Reading a series of minibinder variants against a Rhizobium Rrf2 family regulator

The target is an Rrf2 family transcriptional regulator from Rhizobium: MSVLLDLGIRLLVLAAARAPDKVTIRETAASCAASHAHLAKAANRLVKGGFLCSLRGRRGGLKLALPPEAIDLGAVVQSLLGSQPACHVRDEVLVGWRRVQDEAASAYVRHLAKMTLSDIL

The starting design is a helical minibinder of 91 residues: MSEERAEALRNFVRKMAREMREAIRKAKERAKEEGKDEEEAVKEAIEEQAERLRRRIKALETPKGKRRVKGWPETFTLFLRILKEMLAELQ

Co-folded model of the target and the binder:
Amino acid sequence: MSVLLDLGIRLLVLAAARAPDKVTIRETAASCAASHAHLAKAANRLVKGGFLCSLRGRRGGLKLALPPEAIDLGAVVQSLLGSQPACHVRDEVLVGWRRVQDEAASAYVRHLAKMTLSDIL
Amino acid sequence: MSEERAEALRNFVRKMAREMREAIRKAKERAKEEGKDEEEAVKEAIEEQAERLRRRIKALETPKGKRRVKGWPETFTLFLRILKEMLAELQ
């Protein structure tokens, strides 16, 4: 499992447990011996996806932005892992391979989209 | 609603709209590559996105979803309205 996926899911679970209070990257990194840089990257992707709010100020932090029931895990995974670029350099030898990979990636996301953050709390 | 929550909601809407357009675009491209009916593929992709939105709306309207309120009452209401508007645009 990707480090960013694991850490991003951890941030969401902790934010849900702490709601309505905030969590911080510093506290999270200390509690699980994780890299601040990886947690910050995961947090940034989740903020850009609209799953977390970034609080400003001297005591910045993160809060869950949506109810857990509204956060589908497929959308979370897409935000944390990203999608492959649509404009890969064309390679006619690999067209069939890319098609099958795209189908598998879509199926993975579609499966997780049936589940929400609430389901893993 | 706090400014942080409003910004998160804007990010969510932008991302969701982008993902929906991309899913539909990919379905059309795949149909073209396979020599299939592109308009039918687009209709099917739109219905898939609509069903995903319906699942989210349904989850929020359950008693459990509604009880998840303190700290989110304004965001919950706005989010539910936005989801319903997006669903209406697909239909």

The target site includes the stretch from V47 to L55, which runs from a helix into a strand, and the neighboring stretch from K63 to A70, rich in leucine, alanine and proline. Polar and charged residues such as D72, Q78, D102, E103 and R110 extend the surface. All structures and binding effects described here are computed estimates, untested by experiment. The starting design, which has no reliably predicted position on the target, is the initial working design, and each step is compared with the working design of that moment.

Step 1 is E4W, in the binder's first helix, where the glutamate has no contacts that can be assigned. After E4W, the predicted affinity is lower. The binder still has no reliable placement, so there is no structural explanation, and E4 stays.

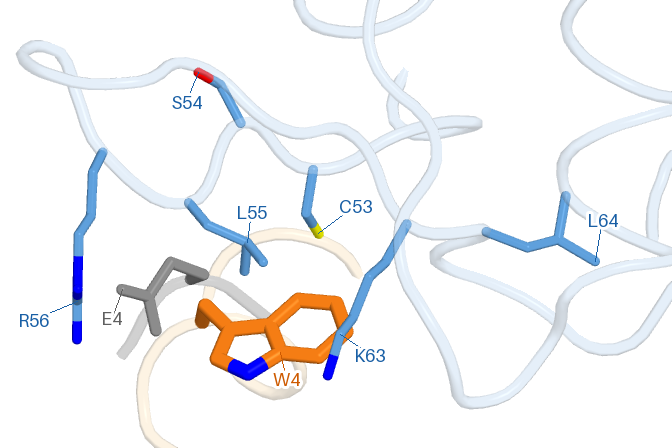
E4W near target C53, L55 and K63, with the old side chain gray, the new one orange and target residues blue. In every panel, a dashed line is a polar contact in that particular model; the text goes by what most predictions agree on, which may be fewer bonds.

Step 2 is R5E, a charge reversal at the next position, whose arginine likewise has no assignable contacts. The predicted change in binding is a large increase. The binder now takes a defined position, with E5 forming a salt bridge to target K63. Arginine would put a positive charge beside that lysine, so relief of repulsion may matter at least as much as the new bridge. R5E enters the working design.

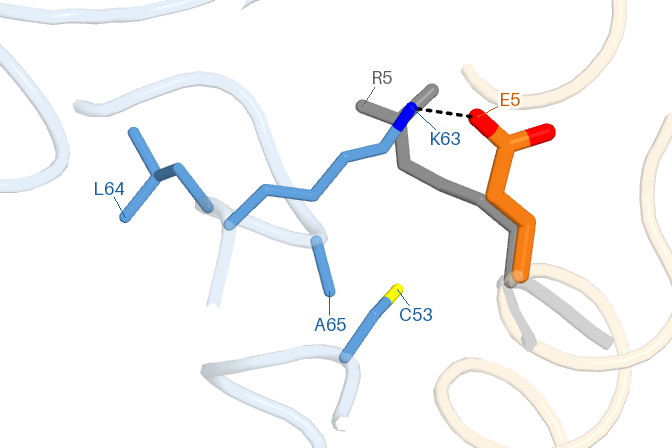
R5E with target C53, K63, L64 and A65.

Step 3 is R52K, in the second helix, where the arginine forms a salt bridge with target D72 and rests against target A113. The model predicts greatly impaired binding, and the binder can no longer be placed reliably. Lysine keeps the charge, which suggests that this position depends on arginine's longer reach or its flat guanidinium group, well shaped for pairing with a carboxylate. R52 stays.

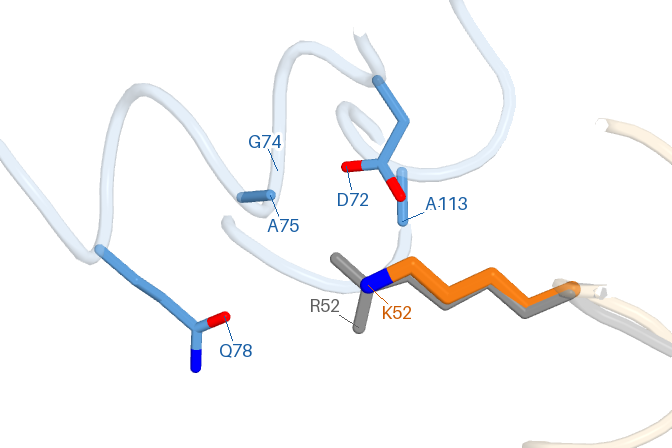
R52K, laid onto the earlier design's pose, with target D72, Q78 and A113.

Step 4 is E19Q, which removes the charge from a first-helix residue lying against target Q78. This mutation has a roughly neutral influence on predicted binding. Glutamine keeps the Q78 contact, so the negative charge appears dispensable. Elsewhere, binder E7 and R52 gain polar contacts with target R56 and Q78, while binder F12 and K15 lose contact with target G50 and S79. The working design keeps E19.

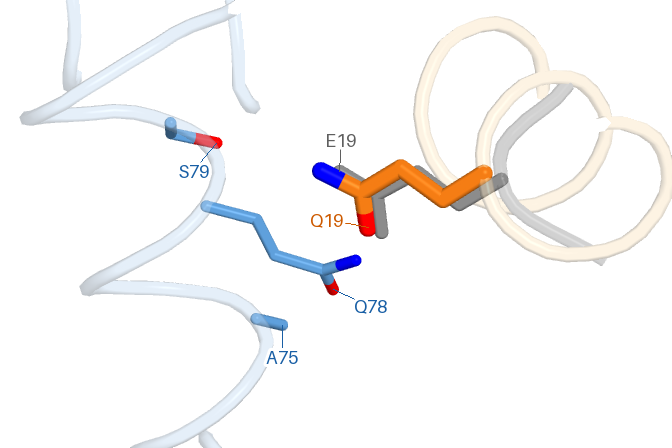
E19Q with target A75, Q78 and S79.

Step 5 is E5W, replacing the glutamate that pairs with target K63. After E5W, the computed affinity is lower. Tryptophan lies against target C53 and A65 and hydrogen bonds to the A65 backbone, but it does not engage K63, and binder R56 loses its hydrogen bond to the backbone of target A113. The bulky ring's new contacts apparently do not repay these losses. E5 stays.

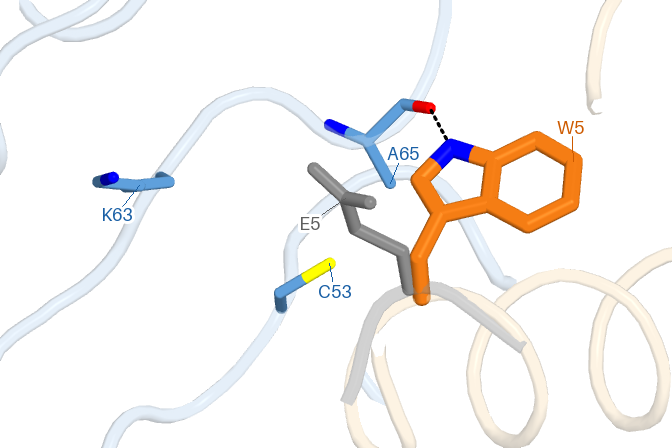
E5W with target C53, K63 and A65.

Step 6 is R56L, in the second helix. This arginine touches target A70, forms a salt bridge with target D72 and hydrogen bonds to the backbone of target A113. The predicted change in binding is a decrease. Leucine retains only the A70 contact, and binder R52 comes away from A113, although binder W72 gains a hydrogen bond to the backbone of target L64. The likely cost is that a hydrocarbon cannot partner either a carboxylate or a backbone carbonyl. R56 stays.

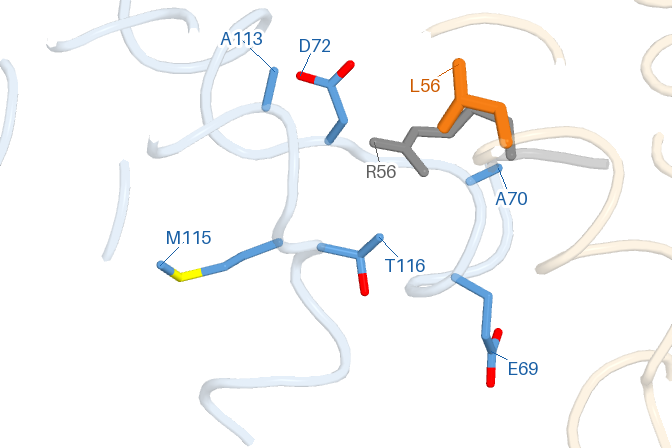
R56L with target A70, D72 and A113.

Step 7 is F76Y, adding a hydroxyl to a fourth-helix ring that sits against target P67. The model predicts impaired binding. Tyrosine makes no lasting contact with the target, and binder R56 loses its contacts with target A70 and A113. The hydroxyl may be hard to accommodate in this nonpolar setting, shifting the ring and the interface around it. F76 stays.

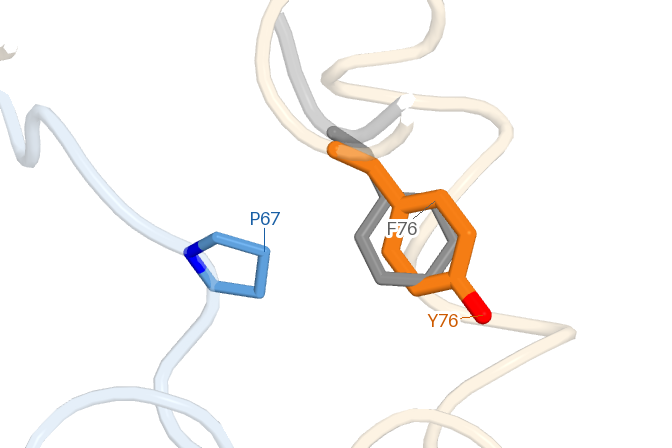
F76Y with target P67.

Step 8 is N11F, in the first helix, where the asparagine hydrogen bonds to the backbone of target V47. The mutation is predicted to strongly disfavor binding, and the model no longer settles on a bound arrangement. Phenylalanine cannot supply that hydrogen bond and is probably too large for so close an approach to the target's main chain. N11 stays.

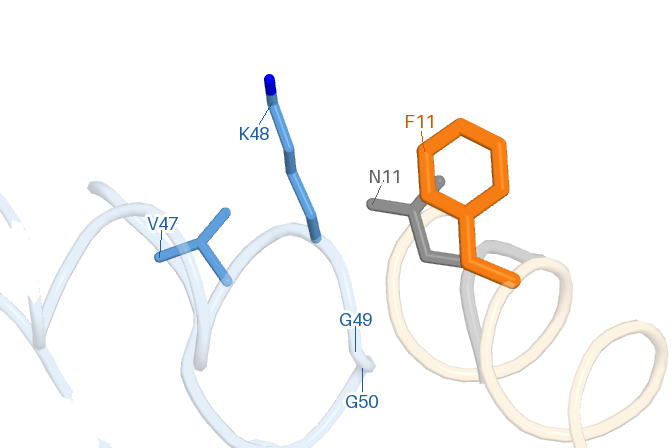
N11F with target V47, K48, G49 and G50.

Step 9 is F12R, at a first-helix position that lies against target G50, F51 and L66. After F12R, the predicted affinity is higher. Arginine preserves those contacts and adds a hydrogen bond to the backbone of target G49. Binder W72 also gains contact with target L66 and a hydrogen bond to the L64 backbone, and binder K64 reaches target E69. Arginine plausibly suits this spot because its long stem covers nonpolar surface while its tip reaches a polar partner. F12R is carried forward.

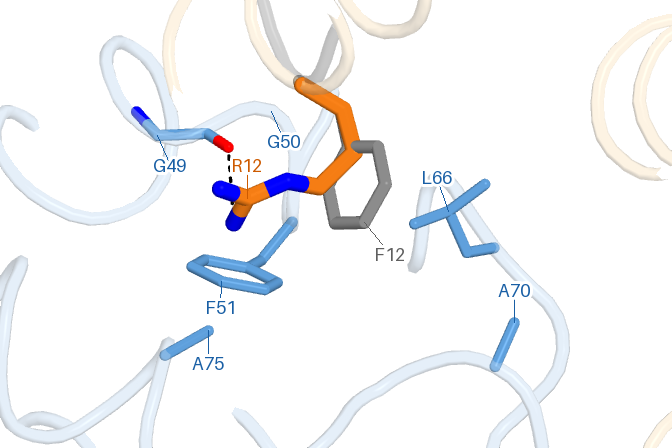
F12R with target G49, G50, F51 and L66.

Step 10 is E19Y, putting an aromatic ring where glutamate touches target Q78. The computed change in binding is essentially none. Tyrosine touches Q78 too, and binder A8 gains contact with target G50. The larger side chain seems to find little extra to hold, and the working design keeps E19.

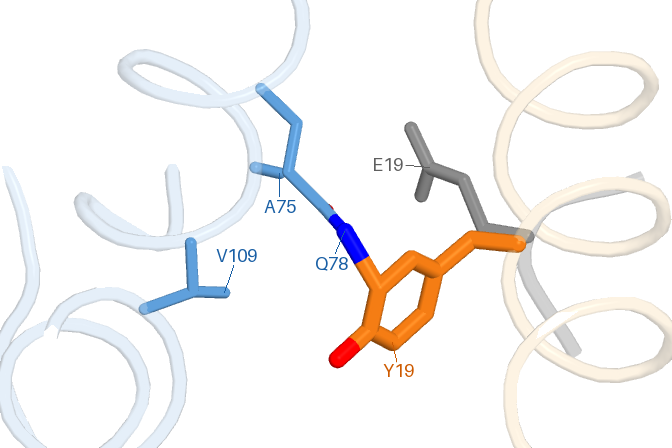
E19Y with target A75, Q78 and V109.

Step 11 is E19R, reversing the charge of the same residue beside target Q78. The model predicts weaker binding. Arginine still touches Q78, but among several shifts elsewhere, binder R52 loses both its salt bridge to target D72 and its contact with target A113. Since neutral replacements are tolerated here, the added positive charge may be what unsettles R52. E19 stays.

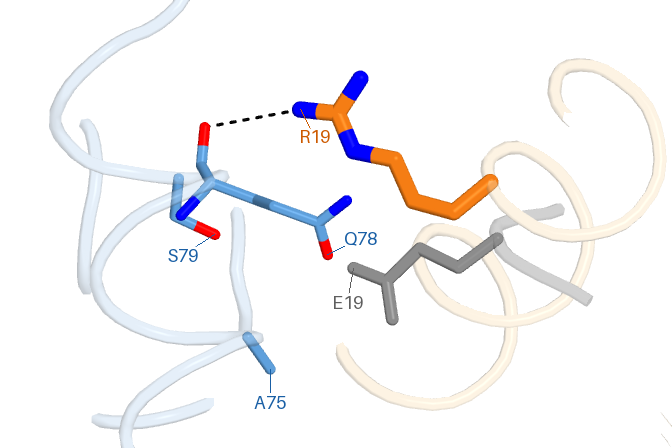
E19R with target A75, Q78 and S79.

Step 12 is F79L, in the fourth helix, where the ring rests on target L66 and A70. This mutation disfavors binding in the model. Leucine only grazes those residues, and binder K64 and R68 lose contact with target E69 and P67, though binder E4 and A8 gain contacts. Leucine is hydrophobic too, but it probably lacks the size to fill this space. F79 stays.

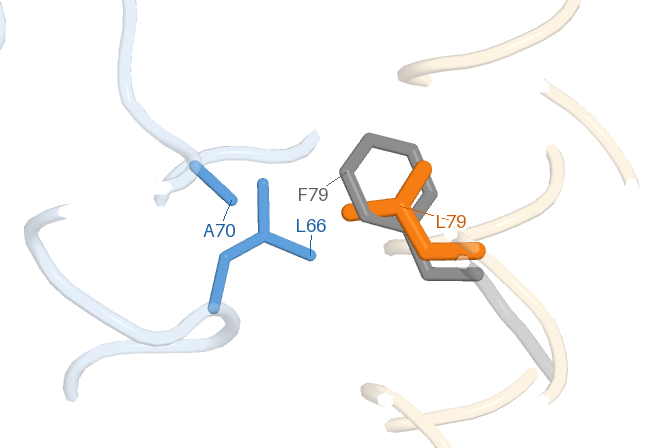
F79L with target L66 and A70.

Step 13 is R52I, returning to the arginine that pairs with target D72 and touches target A113. After R52I, the expected affinity is lower. Isoleucine has no consistent target contact, and the salt bridges from binder R30 to target E103 and from binder E48 to target R110 disappear as well. Together with R52K, this suggests that arginine's particular reach and hydrogen bonding help seat the charged part of the interface. R52 stays.

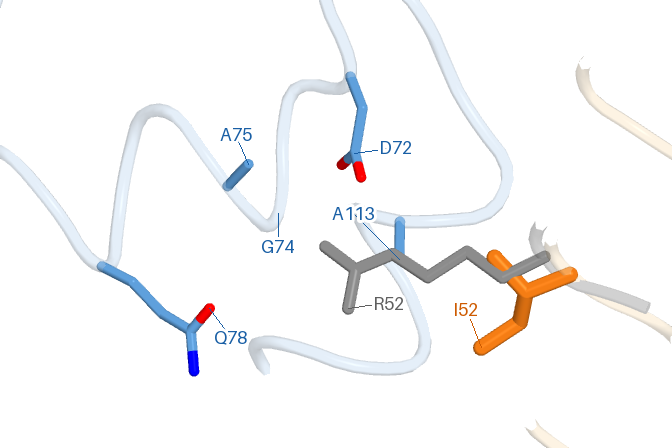
R52I with target D72, Q78 and A113.

Step 14 is K15N, in the first helix, where the lysine lies against target G49. The predicted change in binding is an increase. Asparagine forms a hydrogen bond to the backbone of target K48. A short, neutral amide probably fits this exposed main chain better than a long, flexible, positive side chain does. K15N joins the working design.

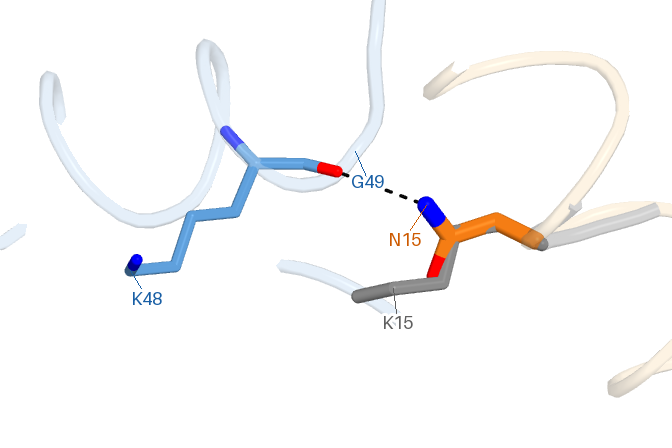
K15N with target K48 and G49.

Step 15 is R12H, replacing the arginine that hydrogen bonds to the backbone of target G49 and covers target G50, F51 and L66. The model predicts severely impaired binding. Yet histidine makes the same contacts, and the only loss is the hydrogen bond from binder R56 to the backbone of target A113. Arginine's length or charge may matter, but the contacts do not explain so large a drop. R12 stays.

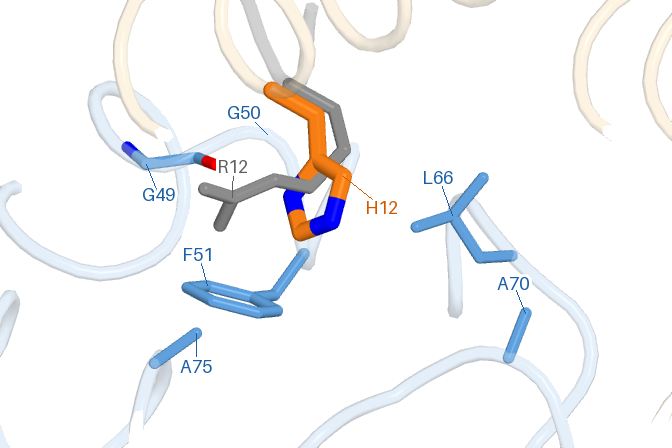
R12H with target G49, G50, F51 and L66.

Step 16 is V69A, trimming a third-helix residue that has no persistent contact with the target. The mutation favors binding in the model. Alanine makes no such contact either, so the contacts offer no explanation. An indirect effect is possible, since alanine suits a helix better than the beta-branched valine does. V69A is carried forward.

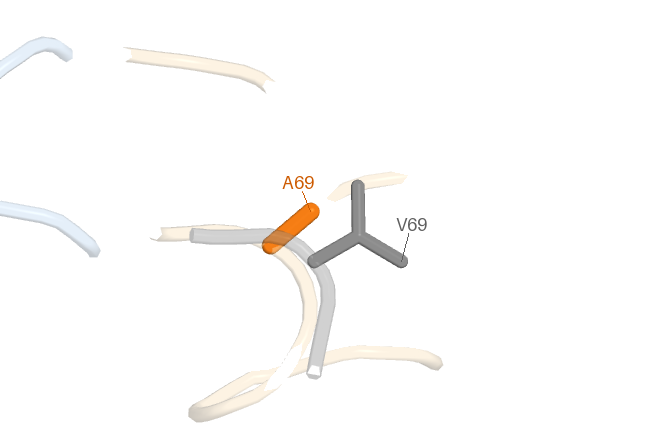
V69A, with no target residue close enough to be drawn.

Step 17 is E5F, another replacement of the glutamate paired with target K63. After E5F, the predicted affinity is about the same. Phenylalanine lies against target C53, K63 and A65, while binder L60 loses contact with target P67. Packing that includes K63 can apparently stand in for the salt bridge, which fits the idea that much of the gain from R5E comes from removing the arginine. The working design keeps E5.

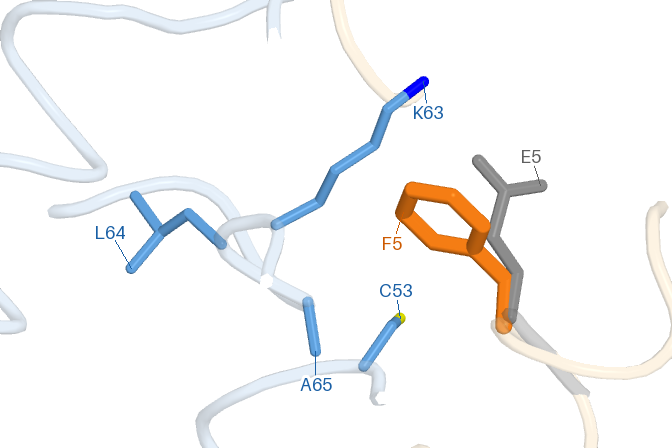
E5F with target C53, K63, L64 and A65.

The best design of the series carries R5E, F12R, K15N and V69A, and is predicted to bind far better than the start: MSEEEAEALRNRVRNMAREMREAIRKAKERAKEEGKDEEEAVKEAIEEQAERLRRRIKALETPKGKRRAKGWPETFTLFLRILKEMLAELQ

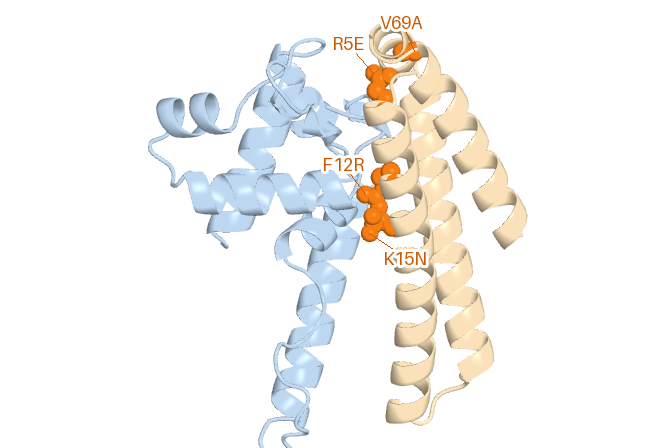
The whole final complex, with the target pale blue, the binder pale orange and the side chains that differ from the start as orange spheres.

Against this target, the predictions favor a first helix that hydrogen bonds to the exposed backbone of target V47 to G49, using asparagines at binder positions 11 and 15 and arginine at 12. Phenylalanine at 11 and histidine at 12 are strongly disfavored. Binder position 5, facing target K63, does well with glutamate or phenylalanine, less well with tryptophan and poorly with arginine. Binder position 19 accepts glutamate, glutamine or tyrosine, but arginine is best avoided there too.

In the second helix, the predictions favor arginines at binder positions 52 and 56, both paired with target D72. The aliphatic replacements tried fall short, as does lysine at 52. The nonpolar patch of target L66, P67 and A70 is best met by aromatic side chains, with binder W72 lying across L66 and P67 and phenylalanine preferred over tyrosine at 76 and over leucine at 79. Salt bridges from binder R30, E48 and R68 to target D102 and E103, R110 and E69 add to the modeled interface, though these positions and W72 are not varied here. Away from direct contact, the predictions favor alanine over valine at binder position 69.